Interviewer: The target is a putative membrane protein from Chitinophagaceae, possibly just one domain of it.

Target sequence: MKKLLILSATFLTVWMTQSCNNTAKNPQSETPVDSAKDINETVKPVDEKSSEFAVEAANGSMMEVEMGKLAQEKAQSTRVKAFATMMVNDHSKAVDELKALAGTKGITLPAELSTETKKHIEDLGKKTGKEFDKDYMSMMVDDHDKDVNKFEKAGDNVTDEDLKTWARNTLPTLKAHQDSAKAIKDALKK

Starting minibinder: DNSYFRKIKQFILKIIYRIIDAALARLEEAEDAGDVDDDDTQKIANALFSGAFKIDARLDALQ

A model of the two together, with the target as the first chain:
């Protein structure tokens, strides 16, 4: 009990003193991604390209898990619901793997999605039926197009060997997701 | 070495998802025609993607 109280008090004190540091008073003055990037740029646990890739990959995978959970509940199409289950499973695995790598290397990852991203997911959740299905699958195509490009570049350009290998090993799964998302999106147009 | 396995993984996953997508399209047509119940359709669709997830994980374990 004394050990927990000391740790809590120390953590809160350090947090409060650093938070008073001429930071903007707006509750959302800095996103979790920006905060993680700032810490990594100061600490420099690995090269900047490696830490930026890790931060962006974690953020993207966390977003796709939350959107997948929403689509498991809200999607009308059987194919969309099943695709959403795959998104939750595969991107949760990706988040867990990335947390383990980042922990070993001292890389700070975003702890949560931004308020803006949470609002965007909430707004998607207001849609129903075919409108929900079409918008969700359109977002999944766009996100995976971006993910494939980022993971290809990371496989060539990051200098951390474990992150490079992880990006290269994960890329085939992301390409399969991309192809499936495009097929489902095209089927929904009919 | 690792490059070889990644190319094989990509090829296997591409084939698996093409088969699954074709099977889901047929399943959705049968559901729309009233030939298959919606609950059974959802179970089958989930099982297909769960199988893909397990194969992907097994491929990773071999490397």

Designer: All structures here are computed, and every gain, loss or tie in binding is a prediction, not a measurement.

Interviewer: The first mutant is Phe49→Tyr, in the binder's second helix, where the ring rests on the target's Ala82, Phe83 and Met86. How does it fare?

Designer: It scores above the start and is carried forward. Tyrosine keeps the same partners, so the contacts don't explain the gain well. Elsewhere, the binder's Asp56 is no longer close to the target's Asp90, which may ease repulsion.

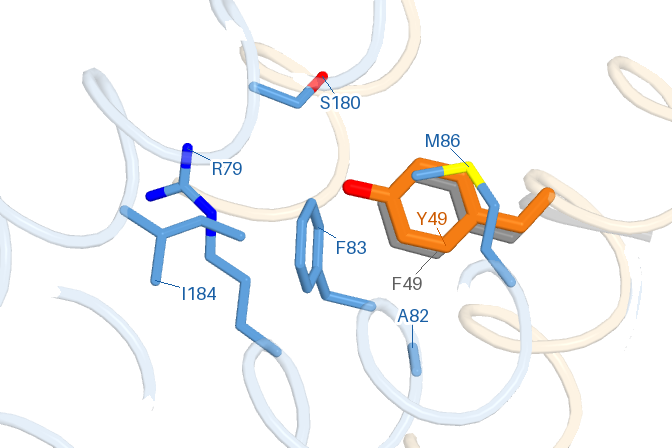
Phe49→Tyr near the target's Ala82, Phe83 and Met86, with the old side chain gray, the new one orange and target residues blue. These views use one predicted model apiece and draw its polar contacts as dashes; some don't hold up in repeat predictions, and the text doesn't count them.

Interviewer: What about Tyr17→Phe, in the first helix? That tyrosine lies against the target's Met86 and Ala176.

Designer: It scores about level with the best design so far and isn't adopted. Phenylalanine keeps both contacts, suggesting the hydroxyl is dispensable, though the binder's Phe53 loses touch with the target's Asn89.

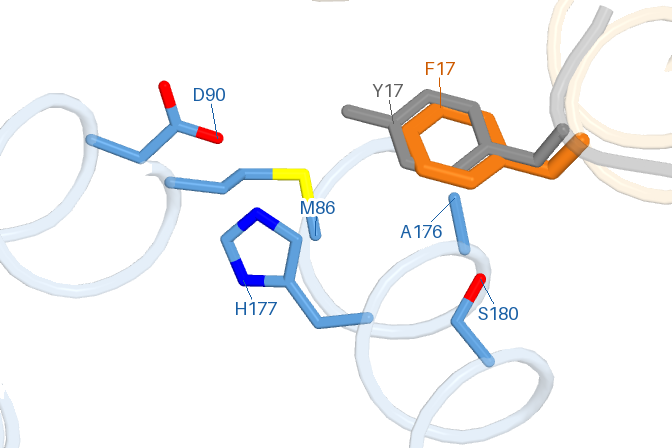
Tyr17→Phe beside the target's Met86 and Ala176.

Interviewer: The binder's Glu31, also in the first helix, hydrogen-bonds to the target's Thr78. What does Glu31→Phe do?

Designer: That mutant falls far below the best design so far, with no reliable binding arrangement predicted. A phenyl ring cannot replace the hydrogen bond, which probably matters here.

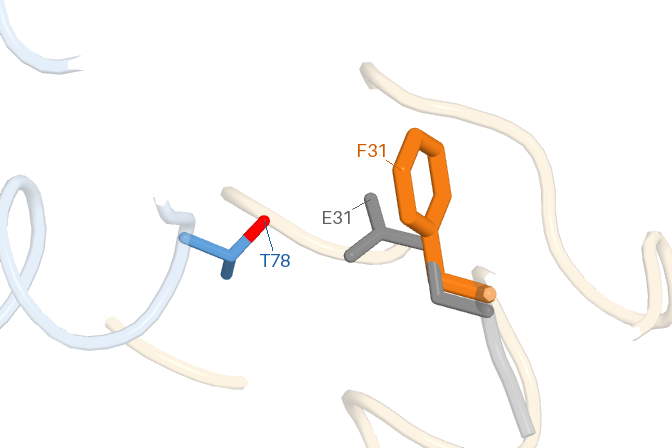
Glu31→Phe beside the target's Thr78.

Interviewer: And Asp56→Ser, in the second helix? The aspartate sits against the target's Thr173 and hydrogen-bonds to it.

Designer: It scores below the best design so far. Serine only grazes Thr173, probably because it is too short to hold the bond.

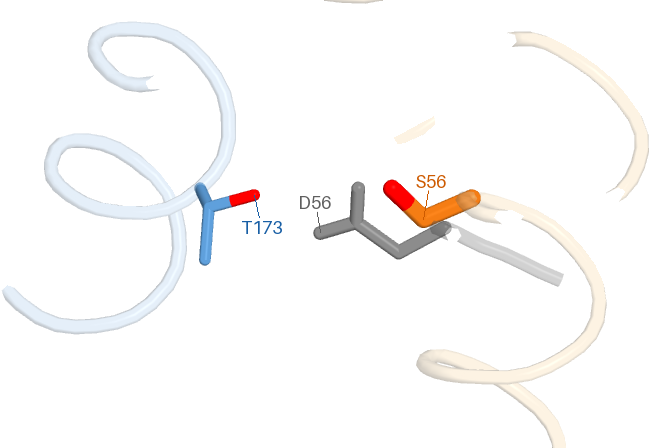
Asp56→Ser beside the target's Thr173.

Interviewer: One mutant combines Tyr17→Val, Leu24→Glu, Thr41→Val and Ala45→Val. On the target, Tyr17 meets Met86 and Ala176, Leu24 meets Arg79, Thr41 meets Thr78, and Ala45 brushes Thr78 and Ala82.

Designer: Together they score far below the best design so far, and the binder's placement becomes uncertain. Losing the ring at 17 could strip away nonpolar contact, but no single change can be blamed.

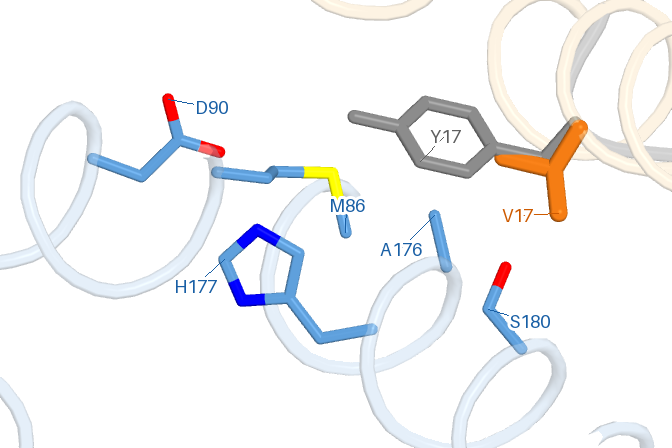
Tyr17→Val near the target's Met86 and Ala176.

Interviewer: How about Glu31→Asp, at the binder's hydrogen bond to the target's Thr78?

Designer: The score drops below the best design so far. Aspartate keeps the charge but hardly reaches Thr78, and the binder's Asp56 is again near the target's Asp90. Taken with the phenylalanine result, this suggests position 31 needs both polarity and length.

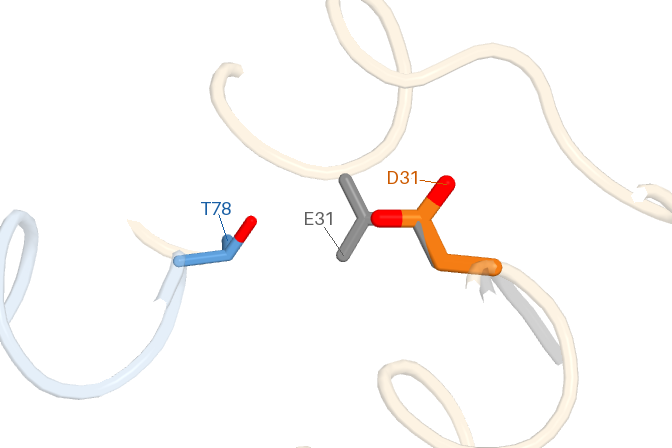
Glu31→Asp beside the target's Thr78.

Interviewer: Take Arg6→Trp, Leu24→Tyr, Glu31→His and Ala45→Leu together. Arg6, in the first helix, lies against the target's Arg168 and Asn169. The other three touch the target around Thr78, Arg79 and Ala82.

Designer: This scores far below the best design so far, without a dependable model of the complex. Added bulk or the loss of Glu31 could be responsible, but the effects can't be separated.

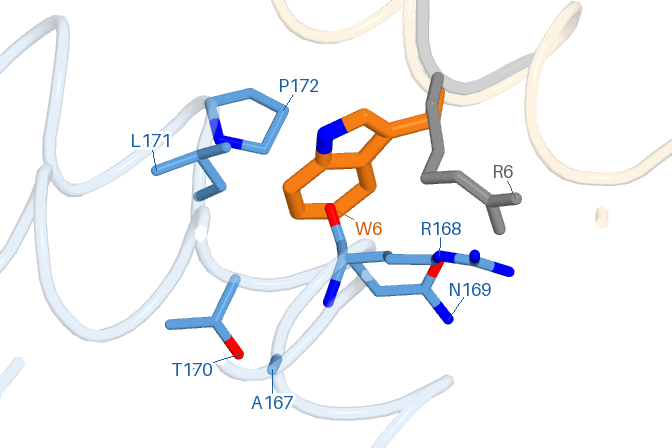
Arg6→Trp near the target's Arg168, Asn169 and Pro172.

Interviewer: What happens with Arg6→Asp alone? The arginine contacts the target's Asn169 and shares a positive charge with the nearby Arg168.

Designer: It lands far below the best design so far, and no convincing pose emerges. An opposite charge looks attractive on paper, but arginine's long side chain may supply packing that aspartate cannot.

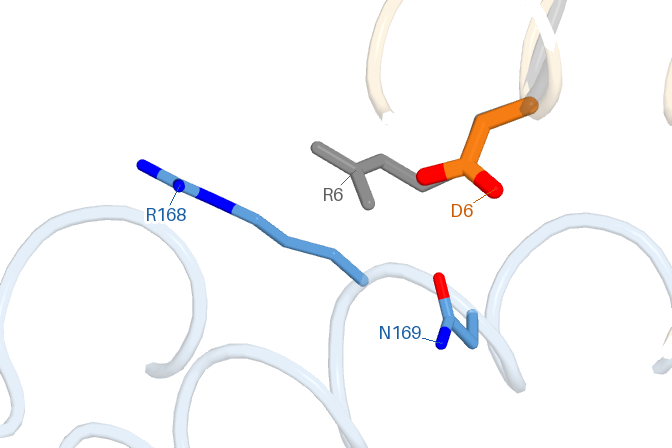
Arg6→Asp beside the target's Arg168 and Asn169.

Interviewer: Next come Tyr17→Lys, Ala25→Glu, Asp56→Ser and Gln63→Thr in one mutant. Tyr17 rests on the target's Met86 and Ala176, and Ala25 grazes its Arg79. Asp56 and Gln63 hydrogen-bond to its Thr173 and Asn169, respectively.

Designer: The set scores far below the best design so far and has no trustworthy placement. Asp56→Ser already costs something alone, and a charged lysine against Met86 may add to that, though its share is unknown.

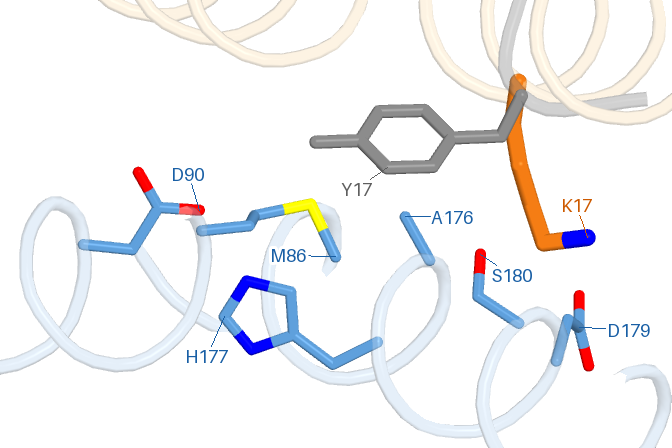
Tyr17→Lys near the target's Met86 and Ala176.

Interviewer: And Gln63→His by itself, at the binder's tail, where glutamine bonds to the target's Asn169?

Designer: It scores much the same as the best design so far and is left out. Histidine makes only faint contact with Asn169, so that hydrogen bond seems to contribute little.

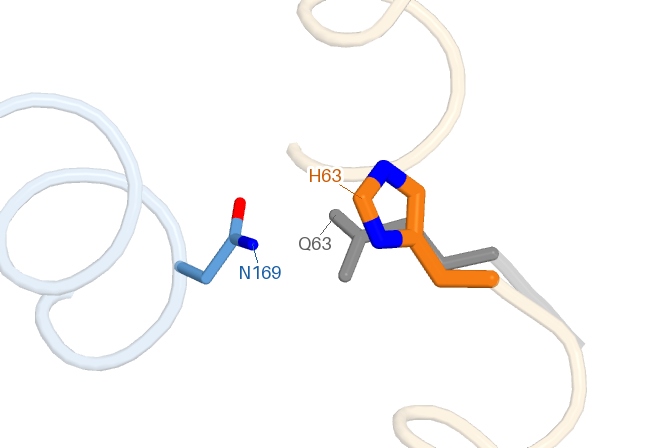
Gln63→His beside the target's Asn169.

Interviewer: The binder's Tyr49 covers the target's Ala82, Phe83 and Met86. What comes of Tyr49→Trp?

Designer: A score far below the best design so far, with the docking left uncertain. Phenylalanine and tyrosine both fit here, so the double ring is probably too large.

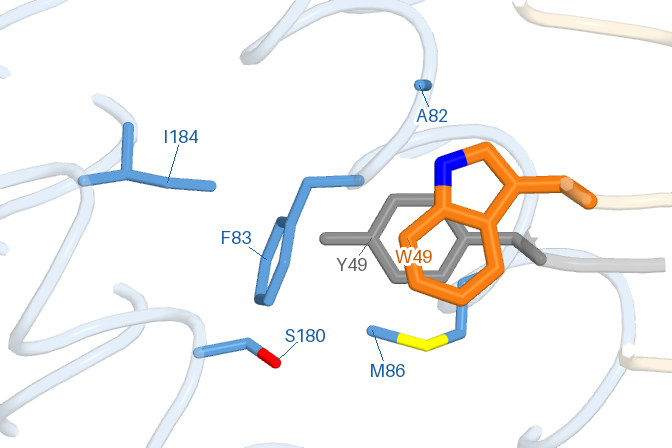
Tyr49→Trp near the target's Ala82, Phe83 and Met86.

Interviewer: What about Leu13→His, where the first helix presses on the target's Pro172?

Designer: That scores far below the best design so far, and the complex can't be modelled with confidence. Proline's nonpolar ring likely suits leucine better than a polar, differently shaped histidine.

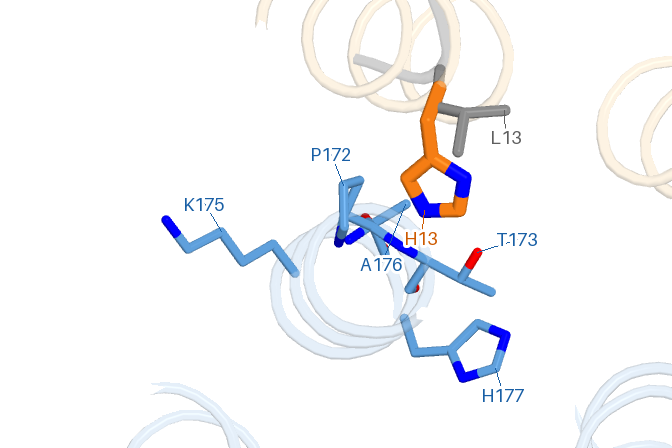
Leu13→His near the target's Pro172 and Ala176.

Interviewer: Consider Arg6→Glu, Leu13→Ile, Leu24→Tyr and Ala25→Ser, all in the first helix. On the target, Arg6 touches Arg168 and Asn169, Leu13 touches Pro172, and Leu24 and, faintly, Ala25 touch Arg79.

Designer: The mutant comes in far below the best design so far, lacking a credible pose. An acid at position 6 echoes the aspartate result, but any of these changes could contribute.

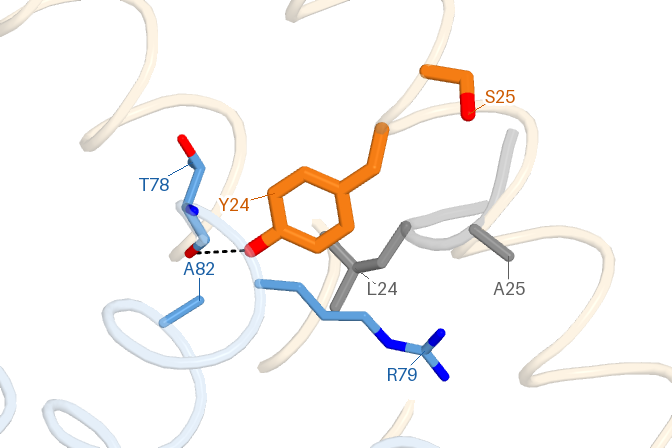
Leu24→Tyr and Ala25→Ser near the target's Thr78, Arg79 and Ala82.

Interviewer: In the second helix, Phe53 lies on the target's Asn89, Asp90 and Lys93. How does Phe53→Arg do?

Designer: It scores far above the best design so far and takes its place. Arginine still lies along Asn89 and Asp90 and adds a salt bridge to Asp90, so this polar patch seems to prefer a charged partner to a greasy ring. Further off, the binder's Glu31 settles against the target's Thr78, while its Glu28 loses a hydrogen bond to the target's Ser77.

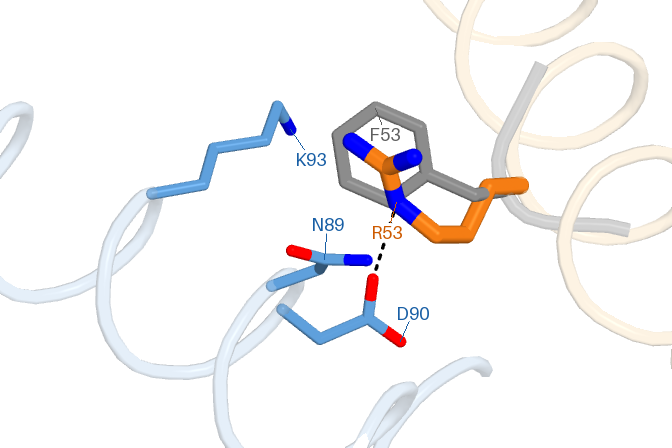
Phe53→Arg beside the target's Asn89, Asp90 and Lys93.

Interviewer: A helical turn away, the binder's Ala57 has no lasting contact with the target. What about Ala57→Ile?

Designer: The score is on a par with the best design so far, so alanine stays. Isoleucine just brushes the target's Lys93, while the binder's Arg53 loses its packing against Asp90, apparently leaving no net gain.

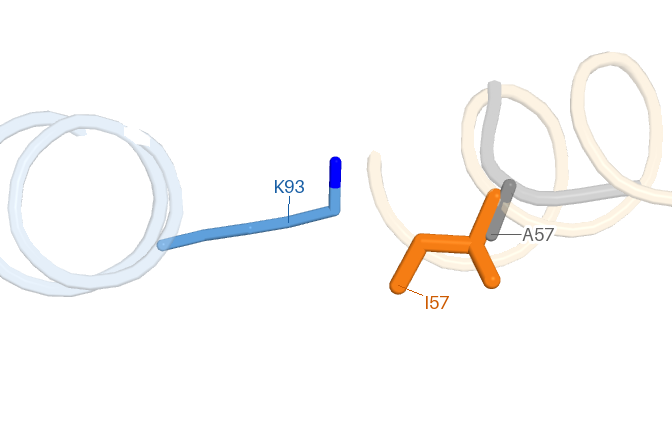
Ala57→Ile beside the target's Lys93.

Interviewer: Another mutant joins Tyr17→Phe, Asp21→Glu, Asp35→Lys and Ala57→Ile. Tyr17 meets the target's Met86 and Ala176, and Asp21, in the same helix, bonds to its Ser180. Ala57 and the loop residue Asp35 make no steady contact.

Designer: This scores above the best design so far, and all four changes are kept. Glu21 retains the bond to Ser180, reaches the target's Ala183, and gains a salt bridge and a backbone hydrogen bond with its Arg79. Phe17 keeps the old contacts, Lys35 stays clear of the target, and Ile57 grazes its Lys93, with Arg53 again losing packing on Asp90. Glutamate's longer reach is a plausible explanation, but no mutant isolates it.

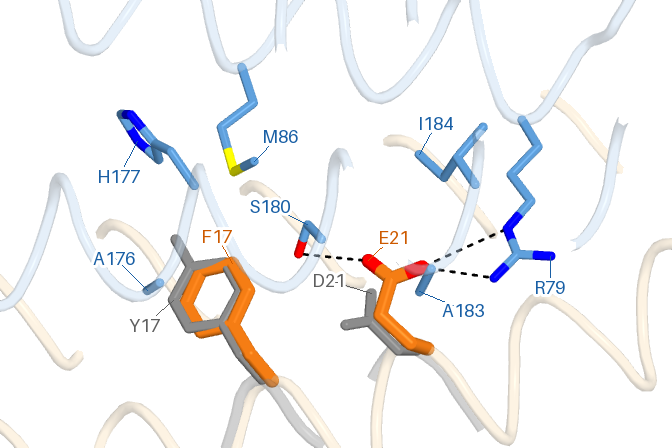
Asp21→Glu and Tyr17→Phe near the target's Arg79, Met86, Ala176, Ser180 and Ala183.

Interviewer: What does Asp56→Ser do in this background, where the aspartate still bonds to the target's Thr173?

Designer: Here it scores far below the best design so far. Serine touches the target's Ala176 instead, and hydrogen bonds vanish from the binder's Gln10 to the target's Lys175 and from its Glu21 to Arg79. Asp56 may help hold the whole binder in position.

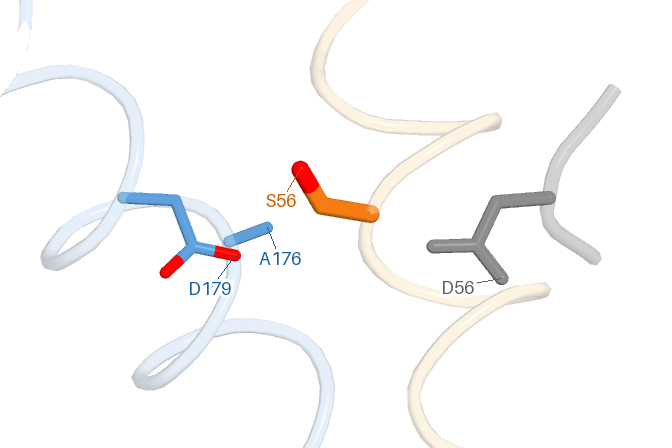
Asp56→Ser near the target's Ala176 and Asp179.

Interviewer: And Ile12→Val, at a first-helix position with no steady target contact?

Designer: It scores roughly even with the best design so far and isn't retained. Valine doesn't engage the target either, which probably explains the tolerance.

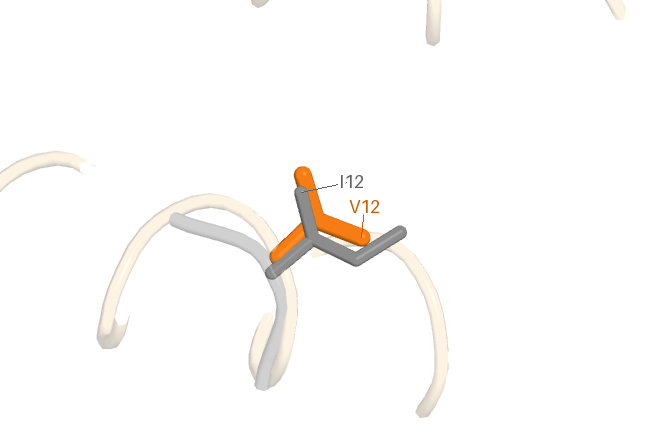
Ile12→Val, with no target residue close enough to be drawn.

Interviewer: Which design is best overall?

Designer: The one with Tyr17→Phe, Asp21→Glu, Asp35→Lys, Phe49→Tyr, Phe53→Arg and Ala57→Ile. It scores far above the start, and its interface is predicted with confidence.

Final sequence: DNSYFRKIKQFILKIIFRIIEAALARLEEAEDAGKVDDDDTQKIANALYSGARKIDIRLDALQ

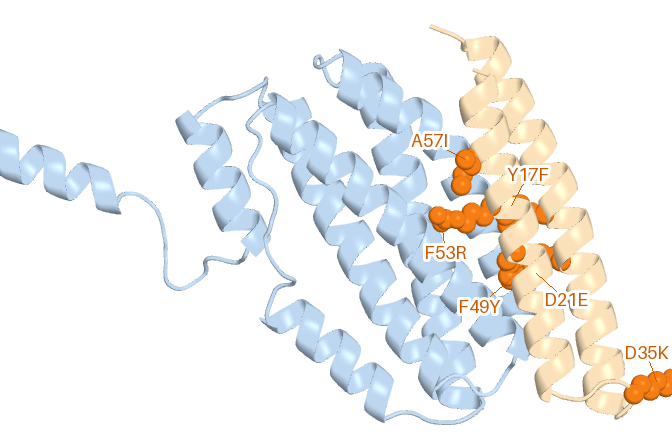
The whole final complex, with the target pale blue, the binder pale orange and side chains that differ from the start as orange spheres.

Interviewer: So what does this target want from a binder?

Designer: The predictions favor a nonpolar centre with well-matched polar partners around it. In the centre, binder position 49 prefers tyrosine against the target's Ala82, Phe83 and Met86. Position 17 takes phenylalanine or tyrosine against Met86 and Ala176, and leucine at 13 suits Pro172.

Around them, the predictions favor arginine at 53 for the target's Asp90, aspartate at 56 for Thr173, glutamate at 31 for Thr78 and arginine at 6 beside Arg168. Glutamate at 21, bridging Arg79 and Ser180, looks helpful but is less certain. Positions 12, 57 and 63 tolerate the substitutions tried.

The predictions argue against tryptophan at 49, histidine at 13, aspartate at 6, a phenyl ring at 31, and shorter side chains at 31 or 56.